# Substitutions in a minibinder against an ATP-grasp domain-containing protein

The target is an ATP-grasp domain-containing protein from Prevotellaceae.

Target sequence: MLNFALEFNALHDGSVRYAGLSLFDTTETGGYTGNTLAPQAALERVLARQFDGLDILKEICSAVLSQRIAARYEGPLGVDMMLVKTAQGIMLHPCIEVNLRRTMGYVALDVARAEYDLPSALRPLFG

Starting minibinder sequence: SLDDLLDDLSRFLRRIFNADDDGGDEVEFVFRDDNGNVVVIARRRPDGTIYFEILDPNGRIRFPFLIEDPPDIDDDDDDLKRLFALQLIAALLR

Computed backbone of the complex, before any changes:
């Protein structure tokens, strides 16, 4: 089971732009315990080991949120998701909750960027 | 056509979210393209969860996903989750 969120900005012009991926943890009873702080490439690599549809999710989330949310909300927002292990394999839960606020995952993005201010020359080619 | 299939899925999702639980068993729905190939399988569980399996032209499952019934709140989360499902299916079927 992998808890993650896609974080976005809903802009004044009605577009919704991807801001980053967040990975978060819960207790055995489901209580939020925090976010993993790491560069975006590292977080995306963790997700990519189990799921190859991230670019599709970014695209559909931006389109759906622009269509349904951007007319009535401007600012940061997040979509909580999950990969669930089942007897049939890994299953995606693509929209557990939409949070129209600066989420803890968004805060984690900002903290990680400040901590890992890496030059673009160090950005790895992960495929 | 893909448009016809997405119309069928849209009608299905509207019905299944409004349906009462009537048997307690999982129910399977199969959607086909114009050539008769199975392209989407949806399964409704007794708890209201709907599982989707999207098939590529070779009959492989691209990846399954699920939608849960939203909490009973005063916004339009149901419409958002239905739109997410339709857009994800459309993207995977391309």
């Amino acid at each position: 089971m992998l808890n993650f969120a896609l974080e976005f900005n809903a802009l004044h012009d009605g577009s919704v732009r991807y801001a980053g991926l967040s990975l978060f943890d819960t207790t055995e009873t489901g209580g939020y315990t925090g976010n993993t702080l790491a560069p975006q490439a590292a977080l995306e690599r963790v997700l990519a080991r189990q799921f190859d549809g991230l670019d599709i999710l970014k695209e559909i989330c931006s389109a759906v949120l622009s269509q349904r949310i951007a007319a009535r909300y401007e600012g940061p927002l997040g979509v909580d998701m999950m990969l669930v292990k089942t007897a049939q394999g890994i299953m995606l839960h693509p929209c557990i909750e939409v949070n129209l606020r600066r989420t803890m995952g968004y805060v984690a993005l900002d903290v990680a960027r400040a901590e890992y201010d890496l030059p673009s020359a160090l950005r790895p080619l992960f495929g | 056509s893909l448009d016809d299939l997405l119309d069928d899925l849209s009608r299905f999702l509207r019905r299944i979210f409004n349906a009462d639980d009537d048997g307690g068993d999982e129910v399977e729905f199969v959607f086909r393209d114009d050539n008769g190939n199975v392209v989407v399988i949806a399964r409704r569980r007794p708890d209201g969860t709907i599982y989707f399996e999207i098939l590529d032209p070779n009959g492989r499952i691209r990846f399954p996903f699920l939608i849960e019934d939203p909490p009973d709140i005063d916004d339009d989360d149901d419409d958002l989750k239905r739109l997410f499902a339709l857009q994800l299916i459309a993207a995977l079927l391309r």

All structures and binding effects described here are predicted by computation, and none has been measured in a lab.

1. With K81V, in the binder's second helix, the mutant is predicted to bind far more loosely than the starting design. Binder Lys81 rests against target Cys95, but with valine there the binder cannot be placed on the target with any confidence, so there are no new contacts to compare. Valine is short and branches at the beta carbon, next to the backbone, which tends to suit helices poorly. Lost reach or a less stable helix could each be responsible. The starting design remains the parent sequence.

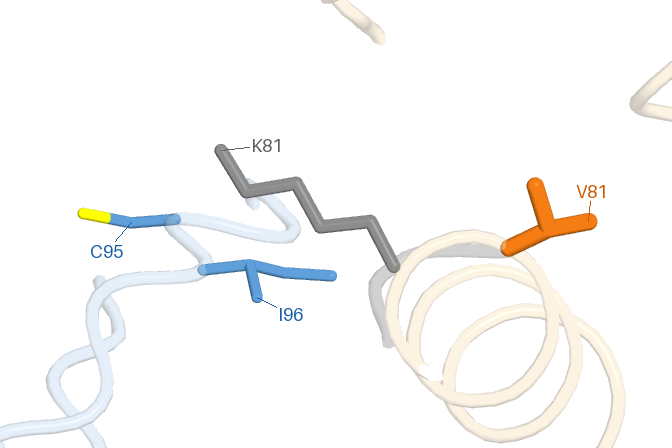
K81V beside target Cys95 and Ile96, with the old side chain in gray, the new one in orange and target residues in blue. Throughout, dashed lines are the polar contacts of just the one model drawn; a bond that most other predictions lack is treated as absent in the text.

2. For D78R, the computed outcome is strongly positive for binding. Neither aspartate nor arginine keeps a lasting contact with the target from this second-helix position. Nearby, binder Lys81 gains a hydrogen bond to the backbone of target Cys95, while binder Asp76 loses its salt bridge to target Arg72. That exchange does not obviously explain so large a gain. Position 78 lies in a run of aspartates, so a positive charge may ease repulsion within the binder and steady the helix. D78R becomes part of the parent sequence.

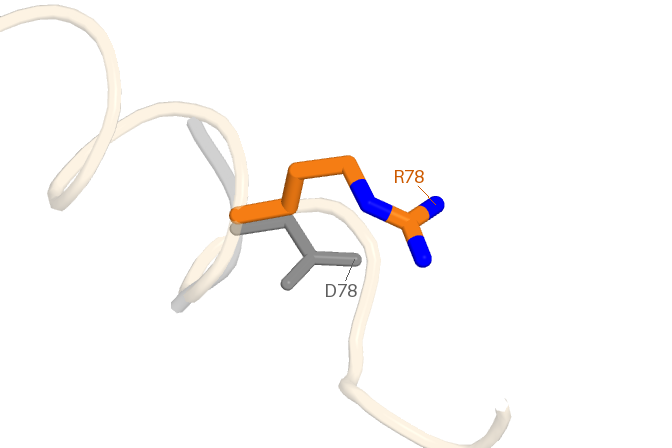
D78R, with no target residue close enough to be drawn.

3. A91R leaves the predicted affinity about where it is in the parent sequence. Binder Ala91, near the end of the second helix, only grazes target Ile56 and Ile60. Arginine reaches farther, lying against target Glu59 and Ile60 and forming a salt bridge with the glutamate. The chemistry looks complementary, but the cost of ordering a flexible side chain and drawing charges out of water may offset it here. The substitution is not kept.

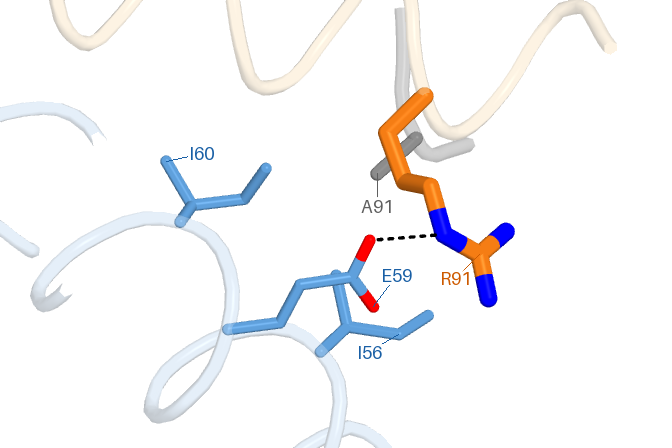
A91R with target Ile56, Glu59 and Ile60.

4. Where L83Q is made, the modelled affinity slips. Binder Leu83 sits on the face of the second helix that meets a target helix, touching Val64, Gln67 and Arg68 there. Glutamine holds on to Arg68 alone, and a new hydrogen bond from the backbone of binder Asp76 to that arginine does not make up the difference. A polar amide is probably a poorer partner than leucine for the nonpolar surface around target Val64. Leu83 stays.

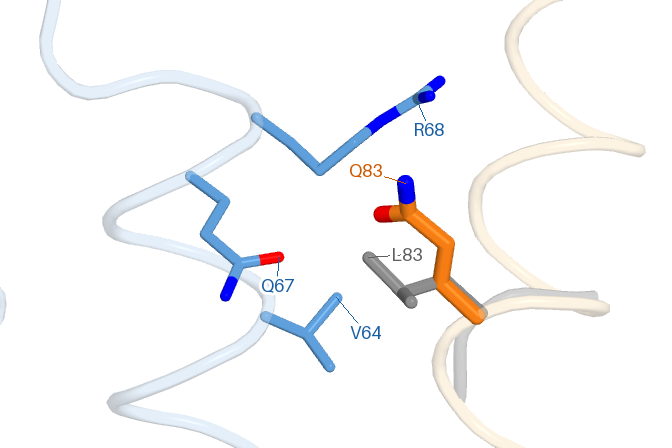
L83Q with target Val64, Gln67 and Arg68.

5. The P64L mutant's affinity is estimated to be higher than that of the parent sequence. Binder Pro64 lies in the fourth strand and makes a backbone hydrogen bond with the backbone of target Leu92. Leucine preserves that bond and adds packing against target Gln88, Gly89, Ile90 and Met91. Elsewhere, binder Ile61 comes against target Gln88, and binder Lys81 loses its hydrogen bond to target Cys95. The gain most likely comes from covering surface that proline's compact ring cannot reach. The parent sequence now carries D78R+P64L.

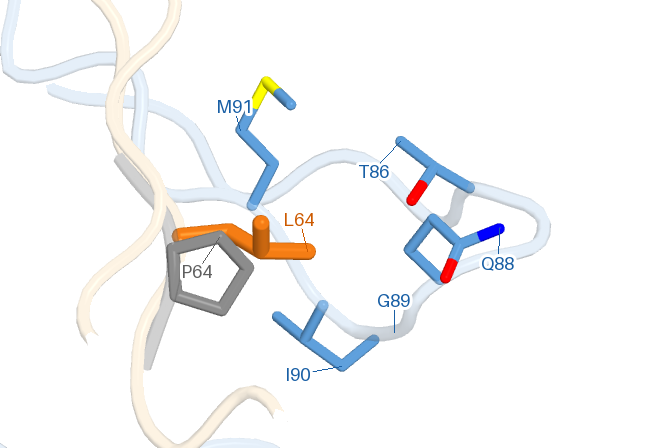
P64L with target Thr86, Gln88, Gly89, Ile90 and Met91.

6. With E68A, the binder is expected to hold the target less avidly. Binder Glu68, farther along the fourth strand, makes only glancing contact with target His93, and so does alanine. Binder Phe65 picks up contact with target Pro94, while binder Leu64 loses touch with target Ile90. These shifts suggest that the strand settles a little differently, though they give no clear cause for the loss. The parent sequence keeps Glu68.

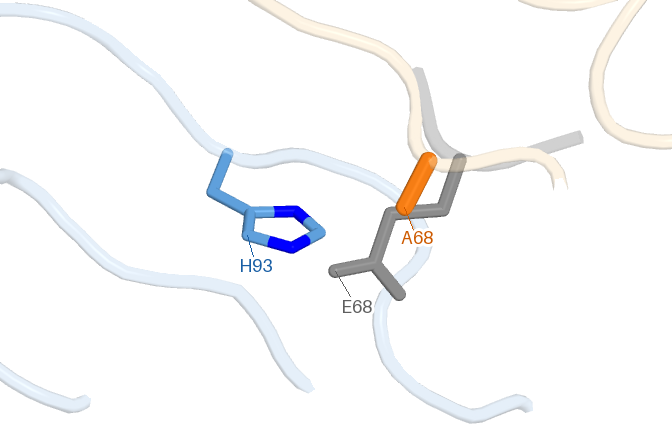
E68A next to target His93.

7. As for E68N, this mutant is also predicted to bind more loosely than the parent sequence. Asparagine brushes target His93 just as glutamate does, and binder Lys81 regains its hydrogen bond to the backbone of target Cys95, so the contacts do not account for the result. Asparagine is polar but shorter and uncharged, which suggests that glutamate's length or charge matters. The substitution is dropped.

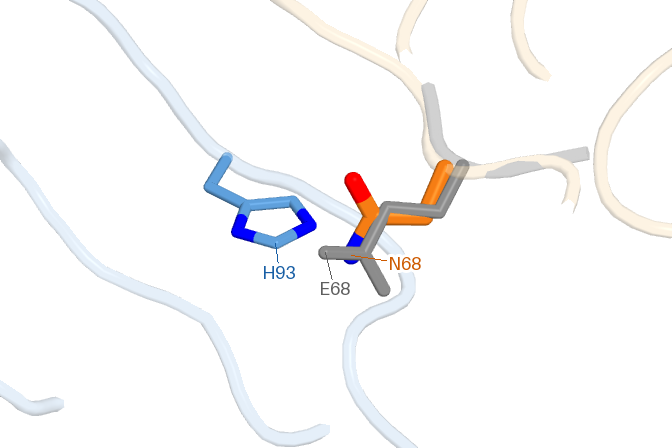
E68N next to target His93.

8. Computed against the parent sequence, L64M comes out about flat for binding. Methionine keeps the backbone pairing with target Leu92 and still covers target Gln88, Gly89 and Met91, giving up only Ile90. A flexible nonpolar side chain of similar size seems able to do leucine's job, and the Ile90 contact appears dispensable. With nothing gained, Leu64 stays.

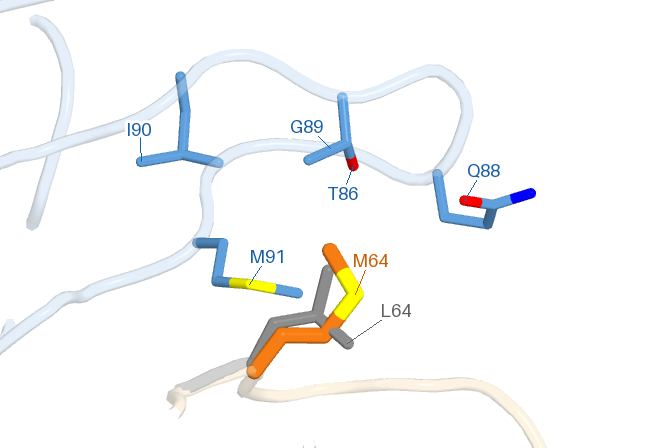
L64M with target Thr86, Gln88, Gly89, Ile90 and Met91.

9. R82K lowers the binder's predicted affinity. This second-helix position has no persistent contact with the target as either arginine or lysine, so the interface offers no explanation. Both residues are positively charged, but arginine can make more hydrogen bonds and may better support the binder's own fold. The parent sequence retains Arg82.

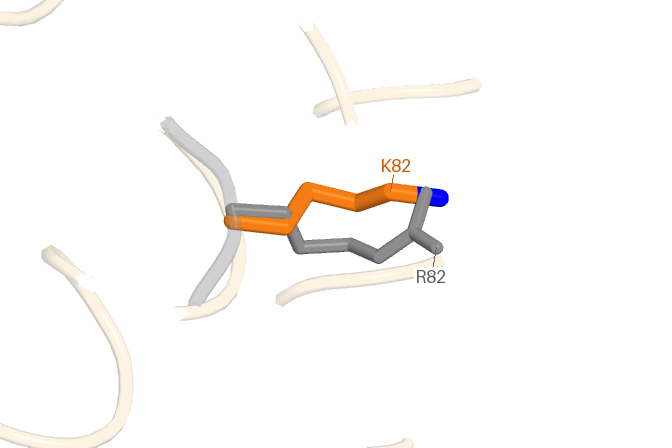
R82K, with no target residue near enough to appear.

10. When A91R is made in the D78R+P64L parent sequence, the modelled affinity climbs. Alanine's faint contacts with target Ile56 and Ile60 become full packing, and arginine adds a salt bridge to target Glu59. Its hydrocarbon stem and charged tip plausibly suit this mixed patch. The same substitution is neutral in mutant 3, which lacks P64L and in which arginine does not settle against Ile56. A substitution's value can evidently depend on the rest of the sequence, perhaps through how the binder is seated. The parent sequence becomes D78R+P64L+A91R.

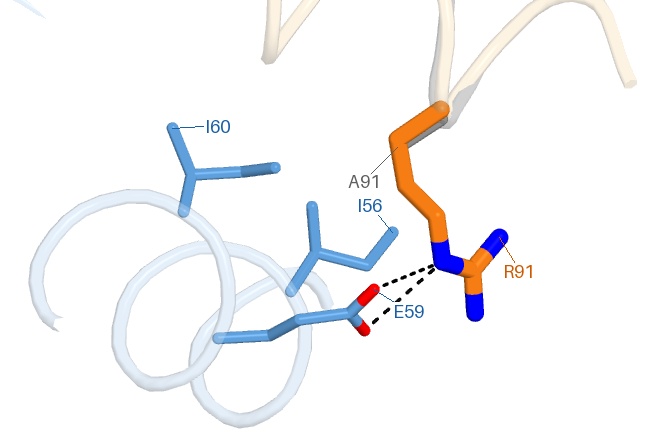
A91R beside target Ile56, Glu59 and Ile60.

11. The estimated affinity of the L92H mutant is lower than that of the new parent sequence. Binder Leu92, near the end of the second helix, lightly touches target Ile56, whereas histidine makes no stable contact. Neighboring binder Arg91 also loses its packing against target Ile60, although binder Ile67 gains contact with target Pro94. The more polar histidine may loosen this end of the helix from the target's isoleucines. Leu92 is kept.

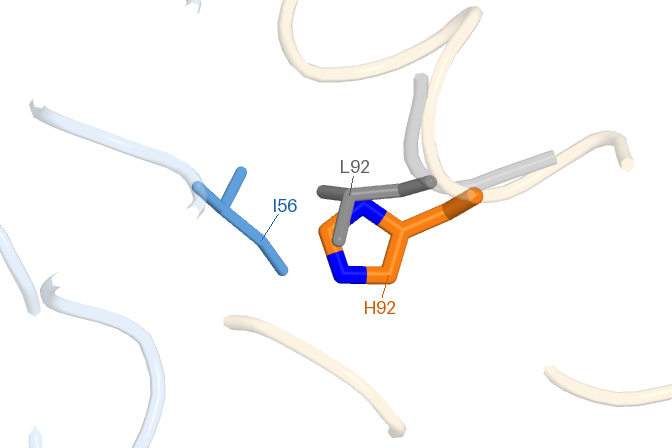
L92H near target Ile56.

12. With L64Q, the prediction is for less avid binding. Glutamine keeps the backbone bond to target Leu92, lies against target Ile90 and Met91, and adds hydrogen bonds to target Thr86 and the backbone of Gly89. It gives up leucine's packing against Gln88 and Gly89. The new bonds probably do little more than replace those the amide would make with water, leaving the lost nonpolar contact unpaid for. The parent sequence is unchanged.

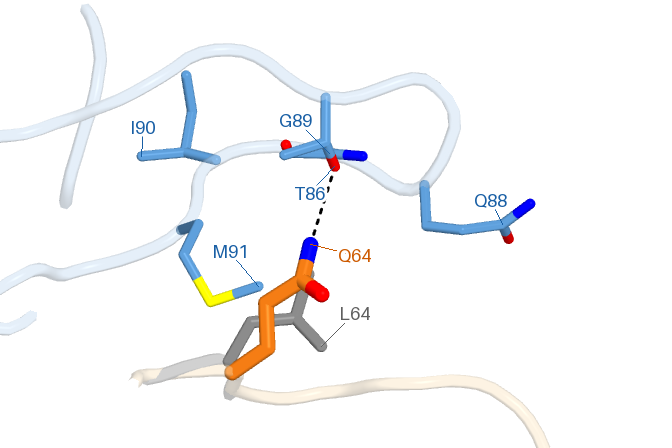
L64Q with target Thr86, Gln88, Gly89, Ile90 and Met91.

13. L66R keeps the computed affinity roughly unchanged. Binder Leu66, in the fourth strand, pairs through its backbone with target Leu92 and rests against target Met91 and His93. Arginine does all of this and adds a hydrogen bond to His93. Its long stem apparently stands in for leucine, while the extra bond brings no clear benefit. Leu66 remains in place.

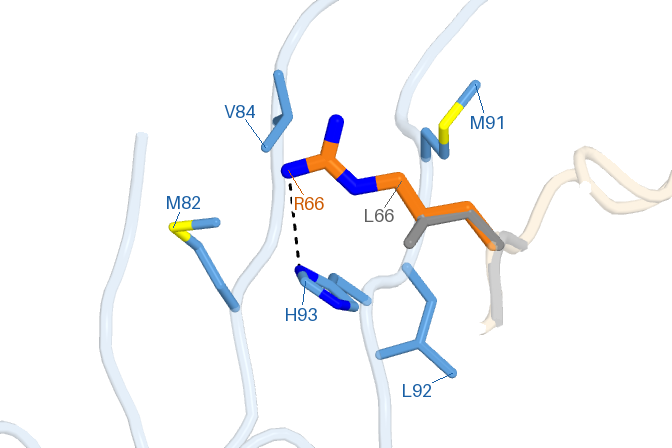
L66R with target Met82, Val84, Met91, Leu92 and His93.

14. Where L64I is introduced, predicted affinity falls. Isoleucine retains the backbone bond to target Leu92 and the contacts with target Gln88, Gly89 and Met91, but not Ile90. Methionine has the same partners without a penalty, so the missing contact is not enough to explain this. Shape is a likelier cause, since isoleucine branches at the beta carbon and may fit this surface less snugly. The substitution is not carried forward.

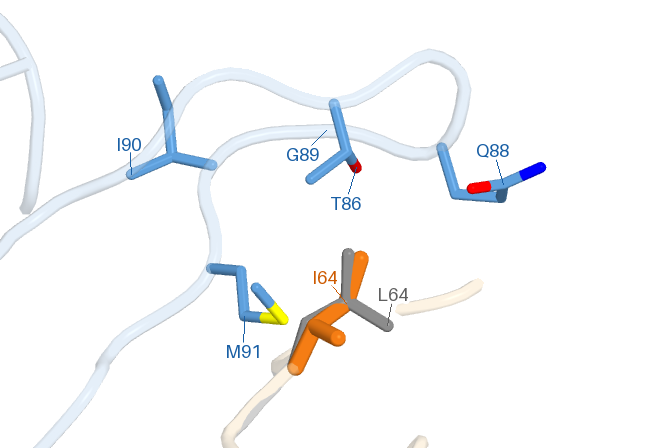
L64I with target Thr86, Gln88, Gly89, Ile90 and Met91.

15. The F84A mutant's affinity is estimated to be far below that of the parent sequence. Binder Phe84 projects from the second helix into a nonpolar patch formed by target Ile60, Pro94 and Ile96. Alanine's methyl group only skims target Ile60 and Val64. Removing the ring probably leaves a gap in the middle of the interface, which points to Phe84 as a hydrophobic anchor. It stays in the parent sequence.

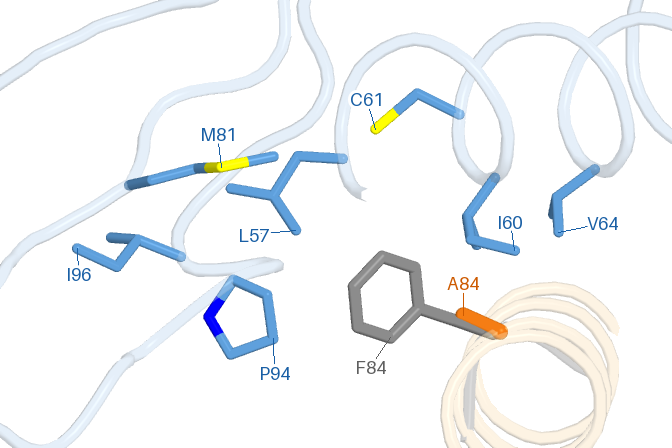
F84A among target Leu57, Ile60, Cys61, Val64, Met81, Pro94 and Ile96.

16. With L64V, the binder is expected to bind less avidly than the parent sequence. Valine maintains the backbone bond with target Leu92, but its side chain reaches only target Met91, losing Gln88, Gly89 and Ile90. It is beta-branched like isoleucine and shorter still. Although both residues generally suit strands, reach and fit appear to count for more here. Leu64 is retained.

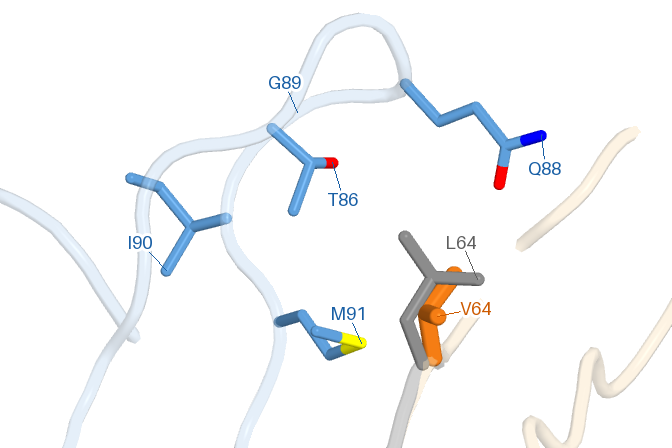
L64V with target Thr86, Gln88, Gly89, Ile90 and Met91.

17. In the case of E68P, the modelled binding is looser. Both glutamate and proline rest against target His93 in this comparison. The mutant even gains contacts: binder Ile67 meets target Pro94, binder Phe84 meets target Cys61, and binder Lys81 hydrogen-bonds to the backbone of target Cys95. These do not explain a loss. Proline may strain the strand, but like alanine and asparagine it also removes a long, negatively charged side chain, which could be the common cause. Glu68 stays.

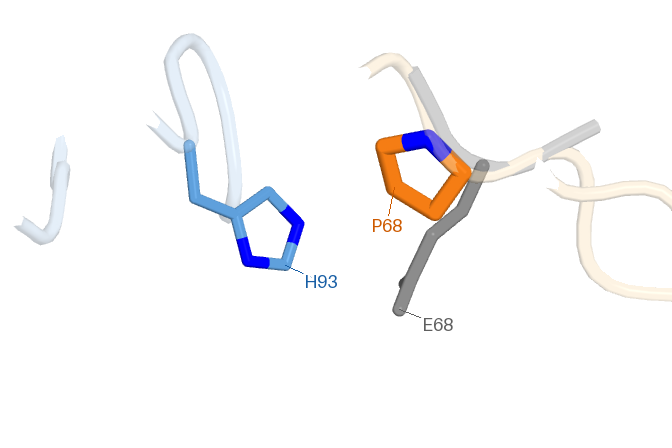
E68P next to target His93.

The best design overall is mutant 10, which carries D78R+P64L+A91R. It is predicted to bind far better than the starting design, and its interface is modelled with confidence.

Final sequence: SLDDLLDDLSRFLRRIFNADDDGGDEVEFVFRDDNGNVVVIARRRPDGTIYFEILDPNGRIRFLFLIEDPPDIDDDDRDLKRLFALQLIARLLR

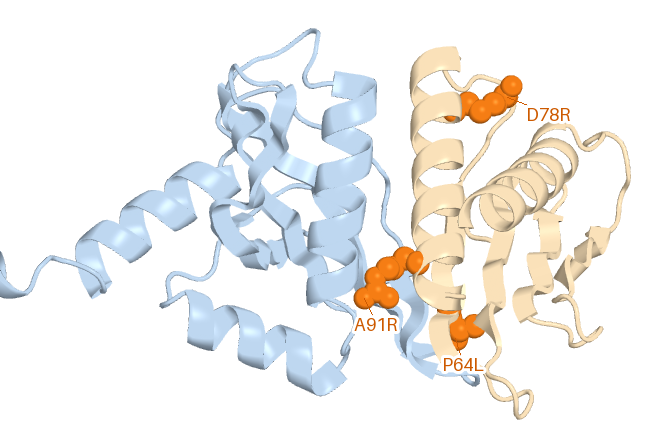
The final complex, with the target in pale blue, the binder in pale orange and the side chains changed by D78R+P64L+A91R as orange spheres.

The predictions favor a binder that meets this target with a strand and a helix. On the strand, binder positions 64 and 66 pair with the backbone of target Leu92, while binder Phe63 and Phe65 lie against the same residue. Position 64 does best with a sizeable nonpolar side chain that is unbranched at the beta carbon, meaning leucine or methionine, and fares worse with proline, valine, isoleucine or glutamine. Position 66 accepts either leucine or arginine across target Met91 and His93. Position 68 prefers glutamate to alanine, asparagine or proline, despite its modest contact.

On the helix, the predictions favor a large hydrophobic residue at binder position 84, as with phenylalanine against target Ile60, Pro94 and Ile96, and leucine at 83 against target Val64. With binder Leu64 present, arginine at 91 suits the patch of target Ile56, Glu59 and Ile60. Binder Arg78 and Arg82 are preferred even without lasting target contacts. The changes most to be avoided are shrinking binder Phe84 to alanine and replacing Lys81 with valine, followed by the polar replacements of Leu64, Leu83 and Leu92. In these predictions, an added hydrogen bond does not compensate for losing well-fitted nonpolar packing.